# Side-chain edits in a minibinder against a UmuC domain-containing protein

The target was a bacterial UmuC domain-containing protein.

Target sequence: MFALFDCNCFYISCERVFNPSLEGKPVVVLSNNDGCIVARSPEAKALGIPMGAPYHKYKQQLQNAGAIALSSNYELYGDLSHRFYDVLFASVPEVEIYSIDECFLDLSGFAHLGTDGMMGFCSELREKILKWTGIPTGVGIASTNRQFRTIALRR

Starting binder sequence: MDESDEDEREKRRLKRYFRMLLKFFEKVAERIYELVEKEDDEEGKKIVDMMDDRFLDAIEKYENGEIEADELLERAFREIDRVRQFLHELEEEQ

This is the structural model for those sequences.
Amino acid sequence: MFALFDCNCFYISCERVFNPSLEGKPVVVLSNNDGCIVARSPEAKALGIPMGAPYHKYKQQLQNAGAIALSSNYELYGDLSHRFYDVLFASVPEVEIYSIDECFLDLSGFAHLGTDGMMGFCSELREKILKWTGIPTGVGIASTNRQFRTIALRR
Amino acid sequence: MDESDEDEREKRRLKRYFRMLLKFFEKVAERIYELVEKEDDEEGKKIVDMMDDRFLDAIEKYENGEIEADELLERAFREIDRVRQFLHELEEEQ
Repeated sequence: MFALFDCNCFYISCERVFNPSLEGKPVVVLSNNDGCIVARSPEAKALGIPMGAPYHKYKQQLQNAGAIALSSNYELYGDLSHRFYDVLFASVPEVEIYSIDECFLDLSGFAHLGTDGMMGFCSELREKILKWTGIPTGVGIASTNRQFRTIALRR
Repeated sequence: MDESDEDEREKRRLKRYFRMLLKFFEKVAERIYELVEKEDDEEGKKIVDMMDDRFLDAIEKYENGEIEADELLERAFREIDRVRQFLHELEEEQ
């Protein structure tokens, strides 16, 4: 039994921690390497802005929608990511890192709590992450890690 | 705990964090290697080799004291962004 913790648009969430005015707006984060879009808020995704696209191709559409484009702030993302994982490592014996946005927790040692108990544990951990980092997370439970994307999208 | 003890503890946590970032990078790179070998894409192989070389070089320089943790973090995230974008490009070609 696994829990998938997903920051969902991690770079965007980091930027929103220190700039609440970004909430609810289309936001994109641009690569420091080539100015391509490396993160999209849900609002920007809803505008049809593709991941990986060059910003200049979508600049007018984004500006017309009142969107905000930010350069990557690796110091911020690294600091919040590091704090996020410190909370996880303090709370569970095994964490598997899948991406900057996602990780799996092995819940085998918590099976005695039942499904409801494991969901309660994950909910408390999610709230602790939010308190300590300001990063909202989605969490899902599955029998295998191959289905993590389906579960994460359900919240 | 005084500030000196906290600084050493923070350095140990940061070092563990960088090792995890390398592990994530290598998982993405492994997927790229599978794709480029399957397609016999020699240019793609050279590209991911250079990303890997730059990441490992940055770690070595940090361990030798040639760069500080902030610069290692910057370089690590640049390579992570590059490797993720390259994988995305390769998957779009399919």

All structures and binding effects described here were computed, and would need confirming by experiment.

## The aromatic residues and their neighbours

Round 1 combined Tyr17→Leu and Phe77→Leu, which likely made the binder looser than the baseline, then the starting design. On binder helix 1, Tyr17 had hydrogen-bonded to target Ser81 and lain against His82; on helix 3, Phe77 had nestled among target Tyr11, Tyr74, Tyr77, Gly78 and Ile100. Leucine offers neither hydroxyl nor ring, although the variant could not be placed reliably enough to show what was lost.

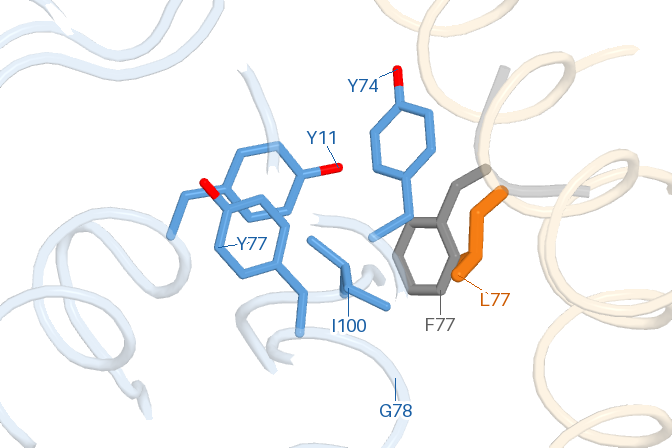
Phe77→Leu overlaid on the earlier pose near target Tyr11, Tyr74 and Tyr77, with the old side chain gray, the new orange and target residues blue. Only one of the repeated predictions is pictured each time, with dashes for its possible hydrogen bonds; only those that persist from model to model count as bonds in the text.

In round 2, the Met20→Tyr and Arg84→Phe variant was predicted to bind more weakly. Met20 had rested on target Phe89 and Ile97, while Arg84 only grazed Tyr11, Val38 and Ile100. Rigid rings may have fitted poorly where flexible chains had been, but the pose was uncertain.

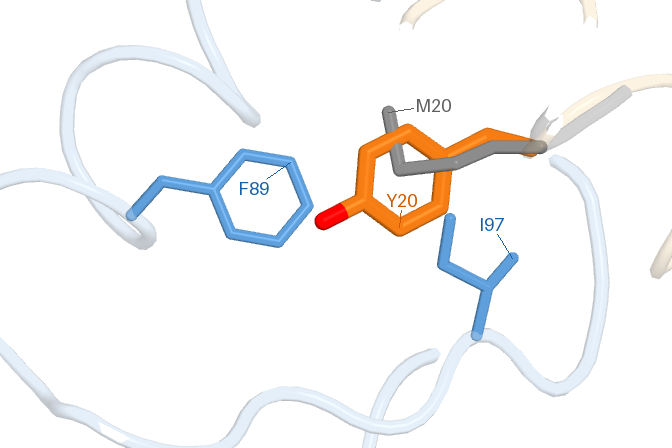
Met20→Tyr overlaid on the earlier pose, with target Phe89 and Ile97.

Phe77→Arg with Gln85→Lys lowered predicted binding in round 3 and left the placement unresolved. Both edits introduced charge at largely nonpolar sites, the target's tyrosine cluster and Val38 respectively, where shedding water would probably be costly.

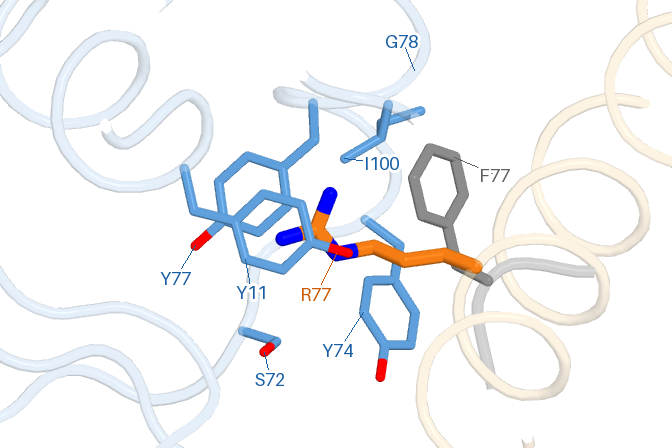
Phe77→Arg overlaid on the earlier pose, with target Tyr11, Tyr74 and Tyr77.

Round 4 paired Asp81→Val with Arg82→Gln, likely loosening the binder. The original residues had hydrogen-bonded to target Tyr74 and Asn33, respectively. No dependable pose emerged, but valine's side chain cannot accept a hydrogen bond, and glutamine has less reach than arginine.

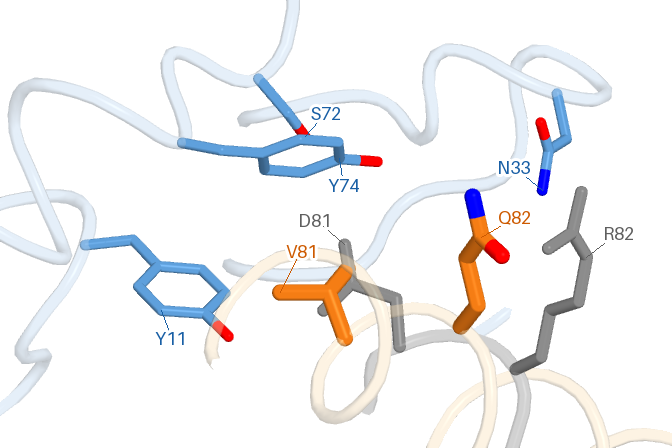
Asp81→Val and Arg82→Gln, with target Asn33 and Tyr74.

The round 5 variant, Tyr17→Arg with Phe77→Ile, was expected to bind more weakly. Its position was unclear; a charge beside target His82, or a β-branched side chain among the tyrosines, could have been responsible.

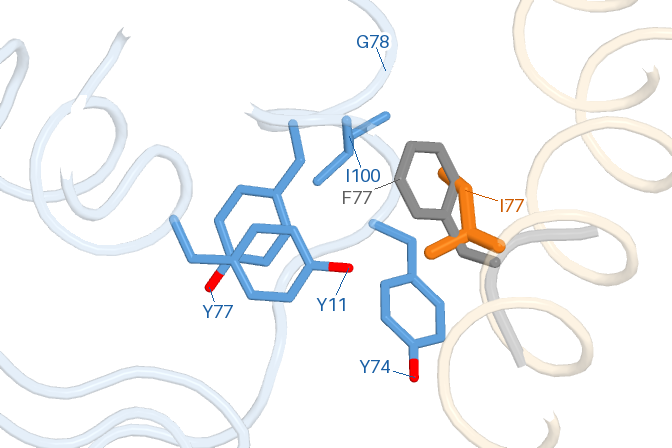
Phe77→Ile overlaid on the earlier pose, with target Tyr74, Tyr77 and Ile100.

In round 6, Arg13→Trp and Leu21→Gln reduced computed binding, with no settled pose. Tryptophan could not reproduce Arg13's salt bridge to target Asp86. Leu21 had made no consistent target contact, so any effect there may have involved the binder's own fold.

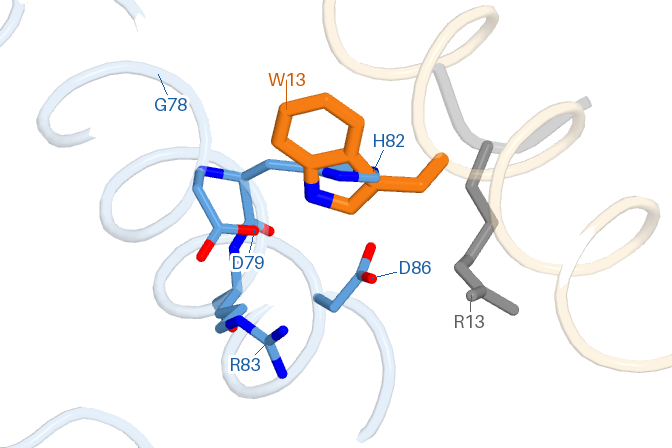
Arg13→Trp overlaid on the earlier pose, with target His82, Arg83 and Asp86.

Phe77→Leu returned in round 7 alongside Arg82→Tyr, and likely gave a looser binder. The pair shrank the side chain facing the target tyrosines and replaced the hydrogen-bond partner of target Asn33. Without a trustworthy pose, neither edit could be singled out.

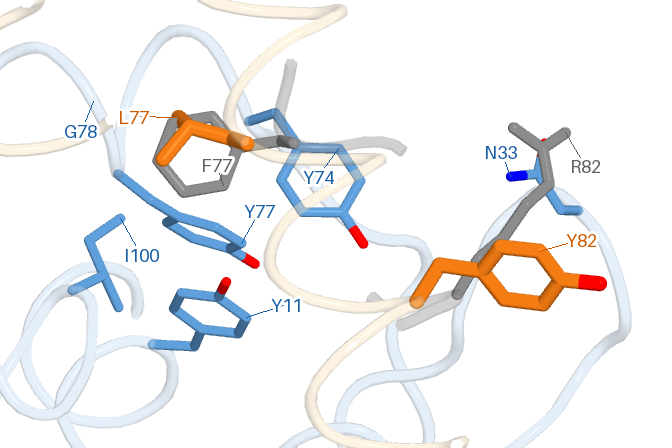
Phe77→Leu and Arg82→Tyr, with target Asn33, Tyr74 and Tyr77.

All told, the Tyr17→Asp and Leu73→Phe variant of round 8 was predicted to bind more weakly. Its placement was doubtful, but aspartate would cover little of target Ser81 and His82, and phenylalanine might crowd the backbone at Gly78, where Leu73 had sat.

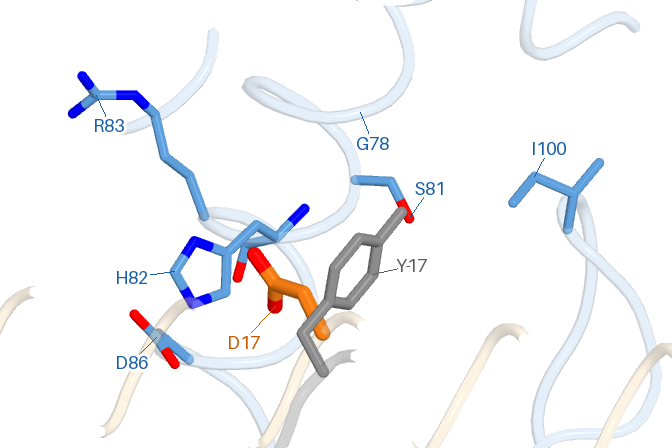
Tyr17→Asp overlaid on the earlier pose, with target Ser81, His82 and Asp86.

In round 9, Glu74→Ala and Phe77→Ile lowered modelled binding. Both edits trimmed side chains that had touched target Tyr74, possibly leaving it poorly covered, though no clear pose emerged. The starting design remained the baseline.

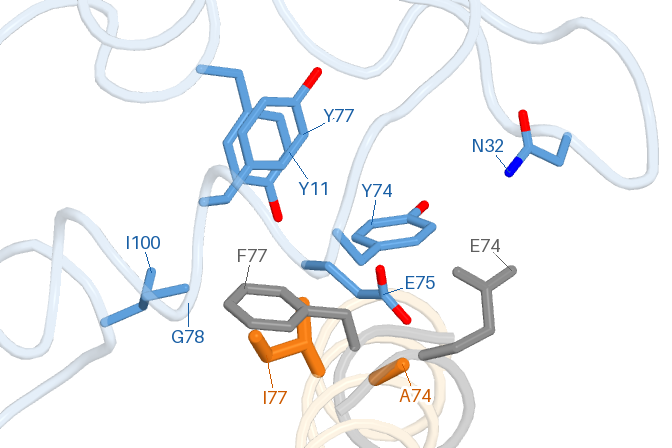
Glu74→Ala and Phe77→Ile, with target Tyr74, Glu75 and Tyr77.

Round 10 joined Phe77→Leu to Gln85→Leu, which likely made a tighter binder, and both edits were carried forward. Leu77 kept to target Tyr74 and Tyr77, while Leu85 met Val38. Elsewhere, binder Arg13 settled against Asp86 and Phe89, and binder Asp70 no longer lay near the like-charged Glu75. Since Leu77 had appeared in two weaker variants, the nonpolar match at Val38 was a plausible source of the gain, though it was not tested alone.

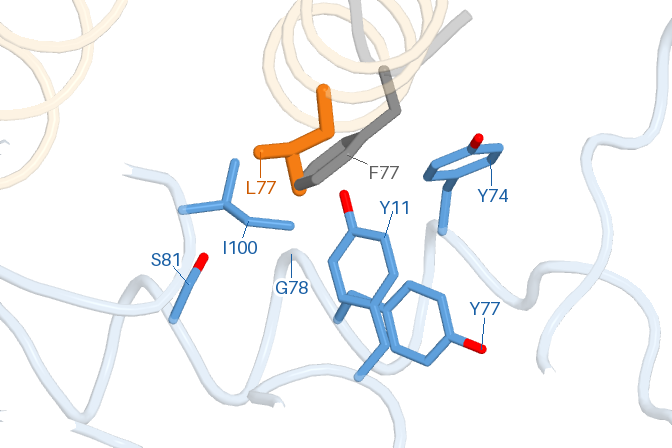
Phe77→Leu, with target Tyr74, Tyr77 and Ile100.

## Helix 1 along target Phe89 and Ile97

The round 11 variant, Tyr17→Ile with Phe24→Gln, was predicted to bind far more weakly and could not be positioned with confidence. In the baseline, Tyr17 spanned target Ser81, His82, Tyr85 and Phe89, and Phe24 covered Ile97, Tyr98 and Ser99. Replacing the latter ring with a polar amide may have removed a hydrophobic anchor.

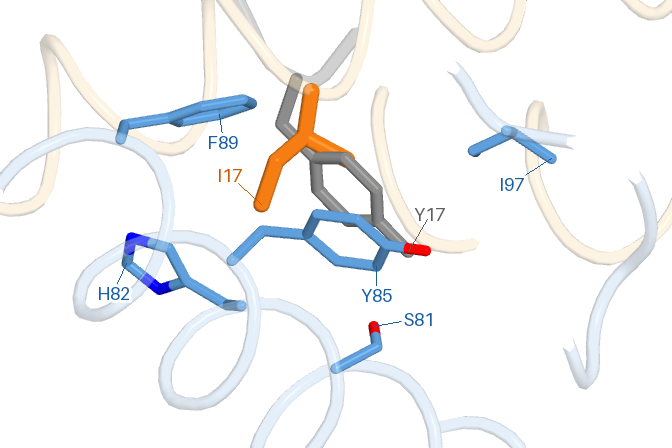
Tyr17→Ile overlaid on the earlier pose, with target His82, Tyr85 and Phe89.

In round 12, Arg13→Lys and Arg16→Lys lowered predicted binding and left the pose uncertain. Both arginines had leaned on target Phe89, with Arg13 salt-bridged to Asp86 and Arg16 hydrogen-bonded to the Pro93 backbone. Lysine preserved the charge, suggesting that the reach or flat shape of the guanidinium group mattered.

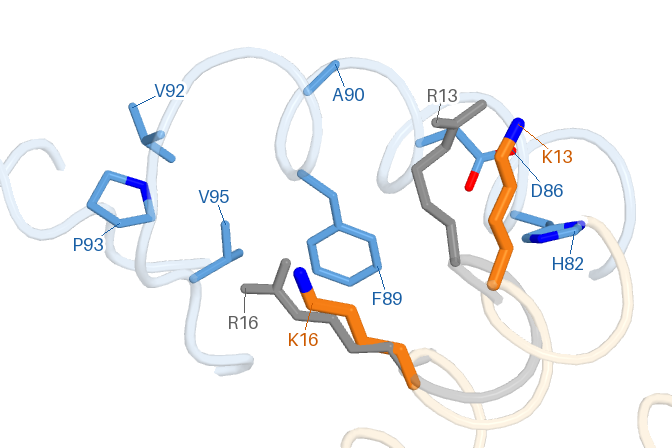
Arg13→Lys and Arg16→Lys, with target Asp86, Phe89 and Pro93.

## Helix 3 from target Glu75 to Met51

Round 13 introduced Asp70→Ile and His88→Trp, likely tightening the binder, and this variant became the baseline. His88 had touched target Met51; the larger indole also reached Gly52 and Arg154 and hydrogen-bonded to the Leu153 backbone. Binder Leu85 gained contact with Cys36 and Gly52. Ile70 only brushed target Glu75, Gly78 and Asp79, but removing a negative charge near this acidic patch may also have helped.

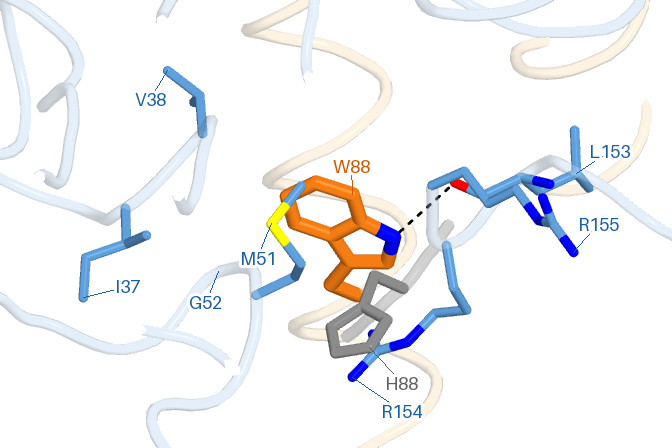
His88→Trp, with target Met51, Gly52, Leu153 and Arg154.

With Arg84→Lys and Trp88→Ile, the round 14 variant was expected to bind about as strongly as the baseline, and was not kept. Lys84 lost arginine's hydrogen bond to the target Val38 backbone and scarcely reached Ile100, while Ile88 retained only Met51. The lost contacts therefore appeared dispensable.

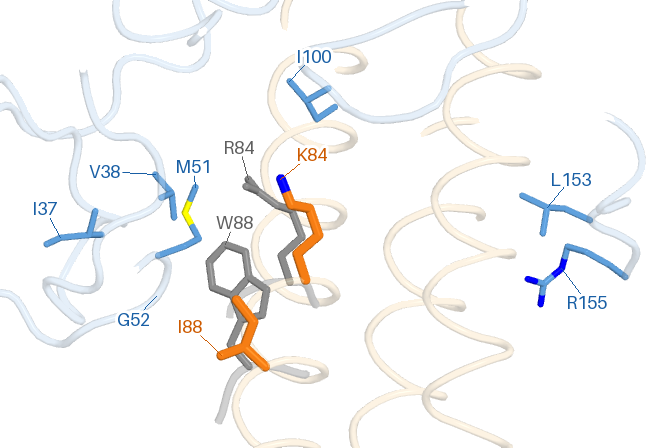
Arg84→Lys and Trp88→Ile, with target Val38, Met51 and Ile100.

In round 15, Leu87→Val and Glu92→Asp sharply lowered computed binding. Val87 still met target Leu153, Asp92 lost only a faint contact with Arg154, and binder Trp88 gained one with Val38. These small shifts did not explain the drop. Both replacements are poorer helix formers, which may have unsettled the end of helix 3.

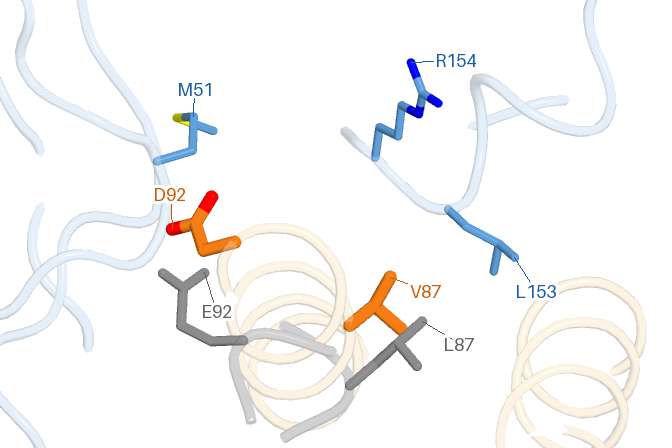
Leu87→Val and Glu92→Asp, with target Leu153 and Arg154.

Round 16 paired Arg78→Phe with Leu85→Asn, likely making the binder much looser. Arg78 had lain along target Tyr74, and Leu85 against Cys36, Val38 and Gly52. No reliable pose was found, but a short polar amide would suit that nonpolar patch poorly, consistent with rounds 3 and 10.

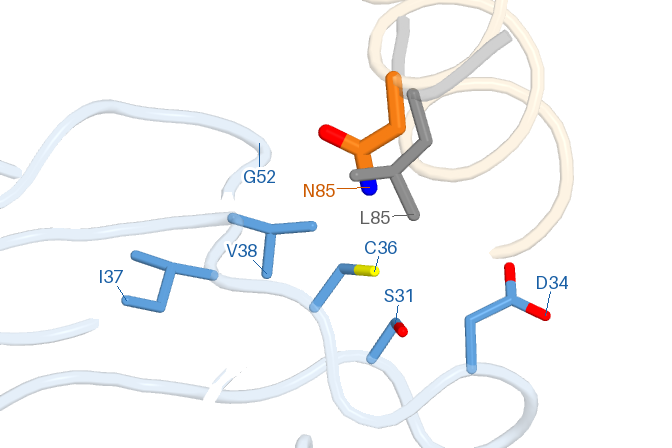
Leu85→Asn overlaid on the earlier pose, with target Cys36, Val38 and Gly52.

## The surface around target Glu75 and His82

The Glu10→His and Glu74→Ala variant of round 17 was predicted to bind more strongly and became the baseline. Glu10 had sat near the like-charged target Asp86, whereas histidine lightly touched Asp86 and His82. Ala74 preserved contact with target Tyr74 and Glu75 without a carboxylate. Binder Ile70 closed onto Glu75 and Phe24 reached Ile151, although Arg84 lost its backbone hydrogen bond. Reduced repulsion plausibly explained the gain; Ala74's poorer showing in round 9 had come alongside Ile77.

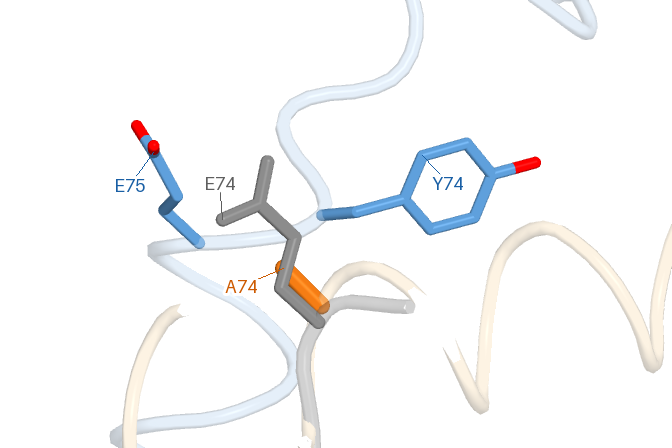
Glu74→Ala, with target Tyr74 and Glu75.

In round 18, Tyr17→Ile and Met20→Gly raised predicted binding, and both were kept. Ile17 gave up the hydrogen bond to target Ser81, retained His82, Tyr85 and Phe89, and added Ile97. Gly20 merely skimmed Ile97, relinquishing methionine's contacts with Tyr85, Phe89 and Glu96. Binder Arg84 regained its bond to Val38, while Arg13 lost Asp86 and Phe24 lost Ile151. Removing methionine may have made room for isoleucine, and the contrast with round 11 suggested that Ile17 depended on its neighbours.

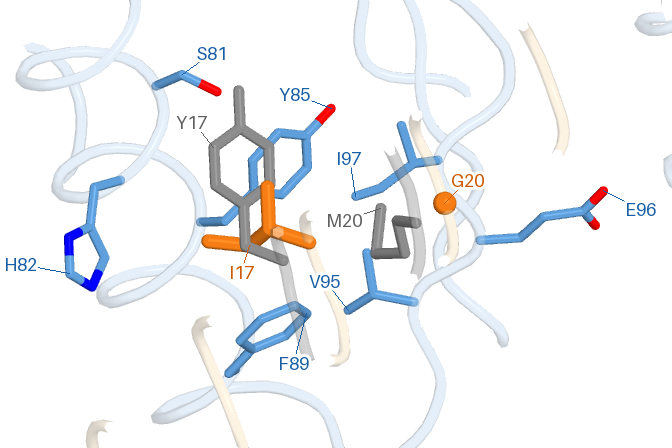
Tyr17→Ile and Met20→Gly, with target Tyr85, Phe89 and Ile97.

## What the predictions favored

The round 18 design was the best overall, with a confidently modelled interface and far stronger predicted binding than the start.

Final binder sequence: MDESDEDERHKRRLKRIFRGLLKFFEKVAERIYELVEKEDDEEGKKIVDMMDDRFLDAIEKYENGEIEAIELLARALREIDRVRLFLWELEEEQ

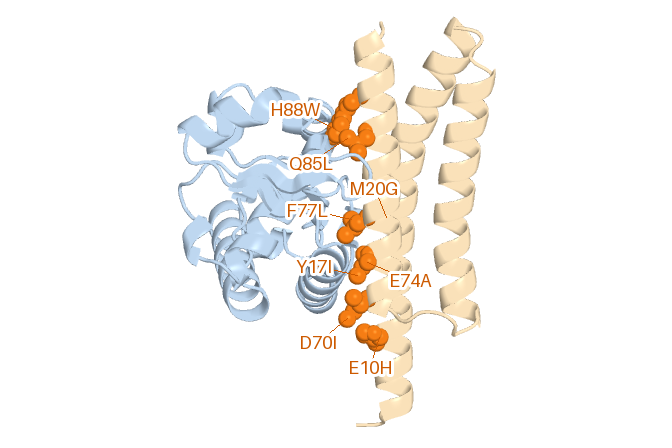
The final complex, with the target pale blue, the binder pale orange and side chains differing from the start as orange spheres.

Because edits came in pairs, individual preferences remained inferences. On binder helix 3, the predictions favored leucine at 77 against target Tyr74 and Tyr77, leucine at 85 against Cys36, Val38 and Gly52, and a nonpolar residue at 88 against Met51. Asp81 supplied hydrogen bonds to target Tyr11 and Tyr74. On helix 1, they favored arginines at 13 and 16 beside target Phe89, isoleucine at 17 with glycine at 20 over Tyr85, Phe89 and Ile97, and phenylalanine at 24 by Ser99.

The predictions argued against acidic residues at binder positions 10, 70 and 74, near target Asp86 and Glu75, against polar replacements at 24 and 85, and against shortening Leu87 and Glu92 together.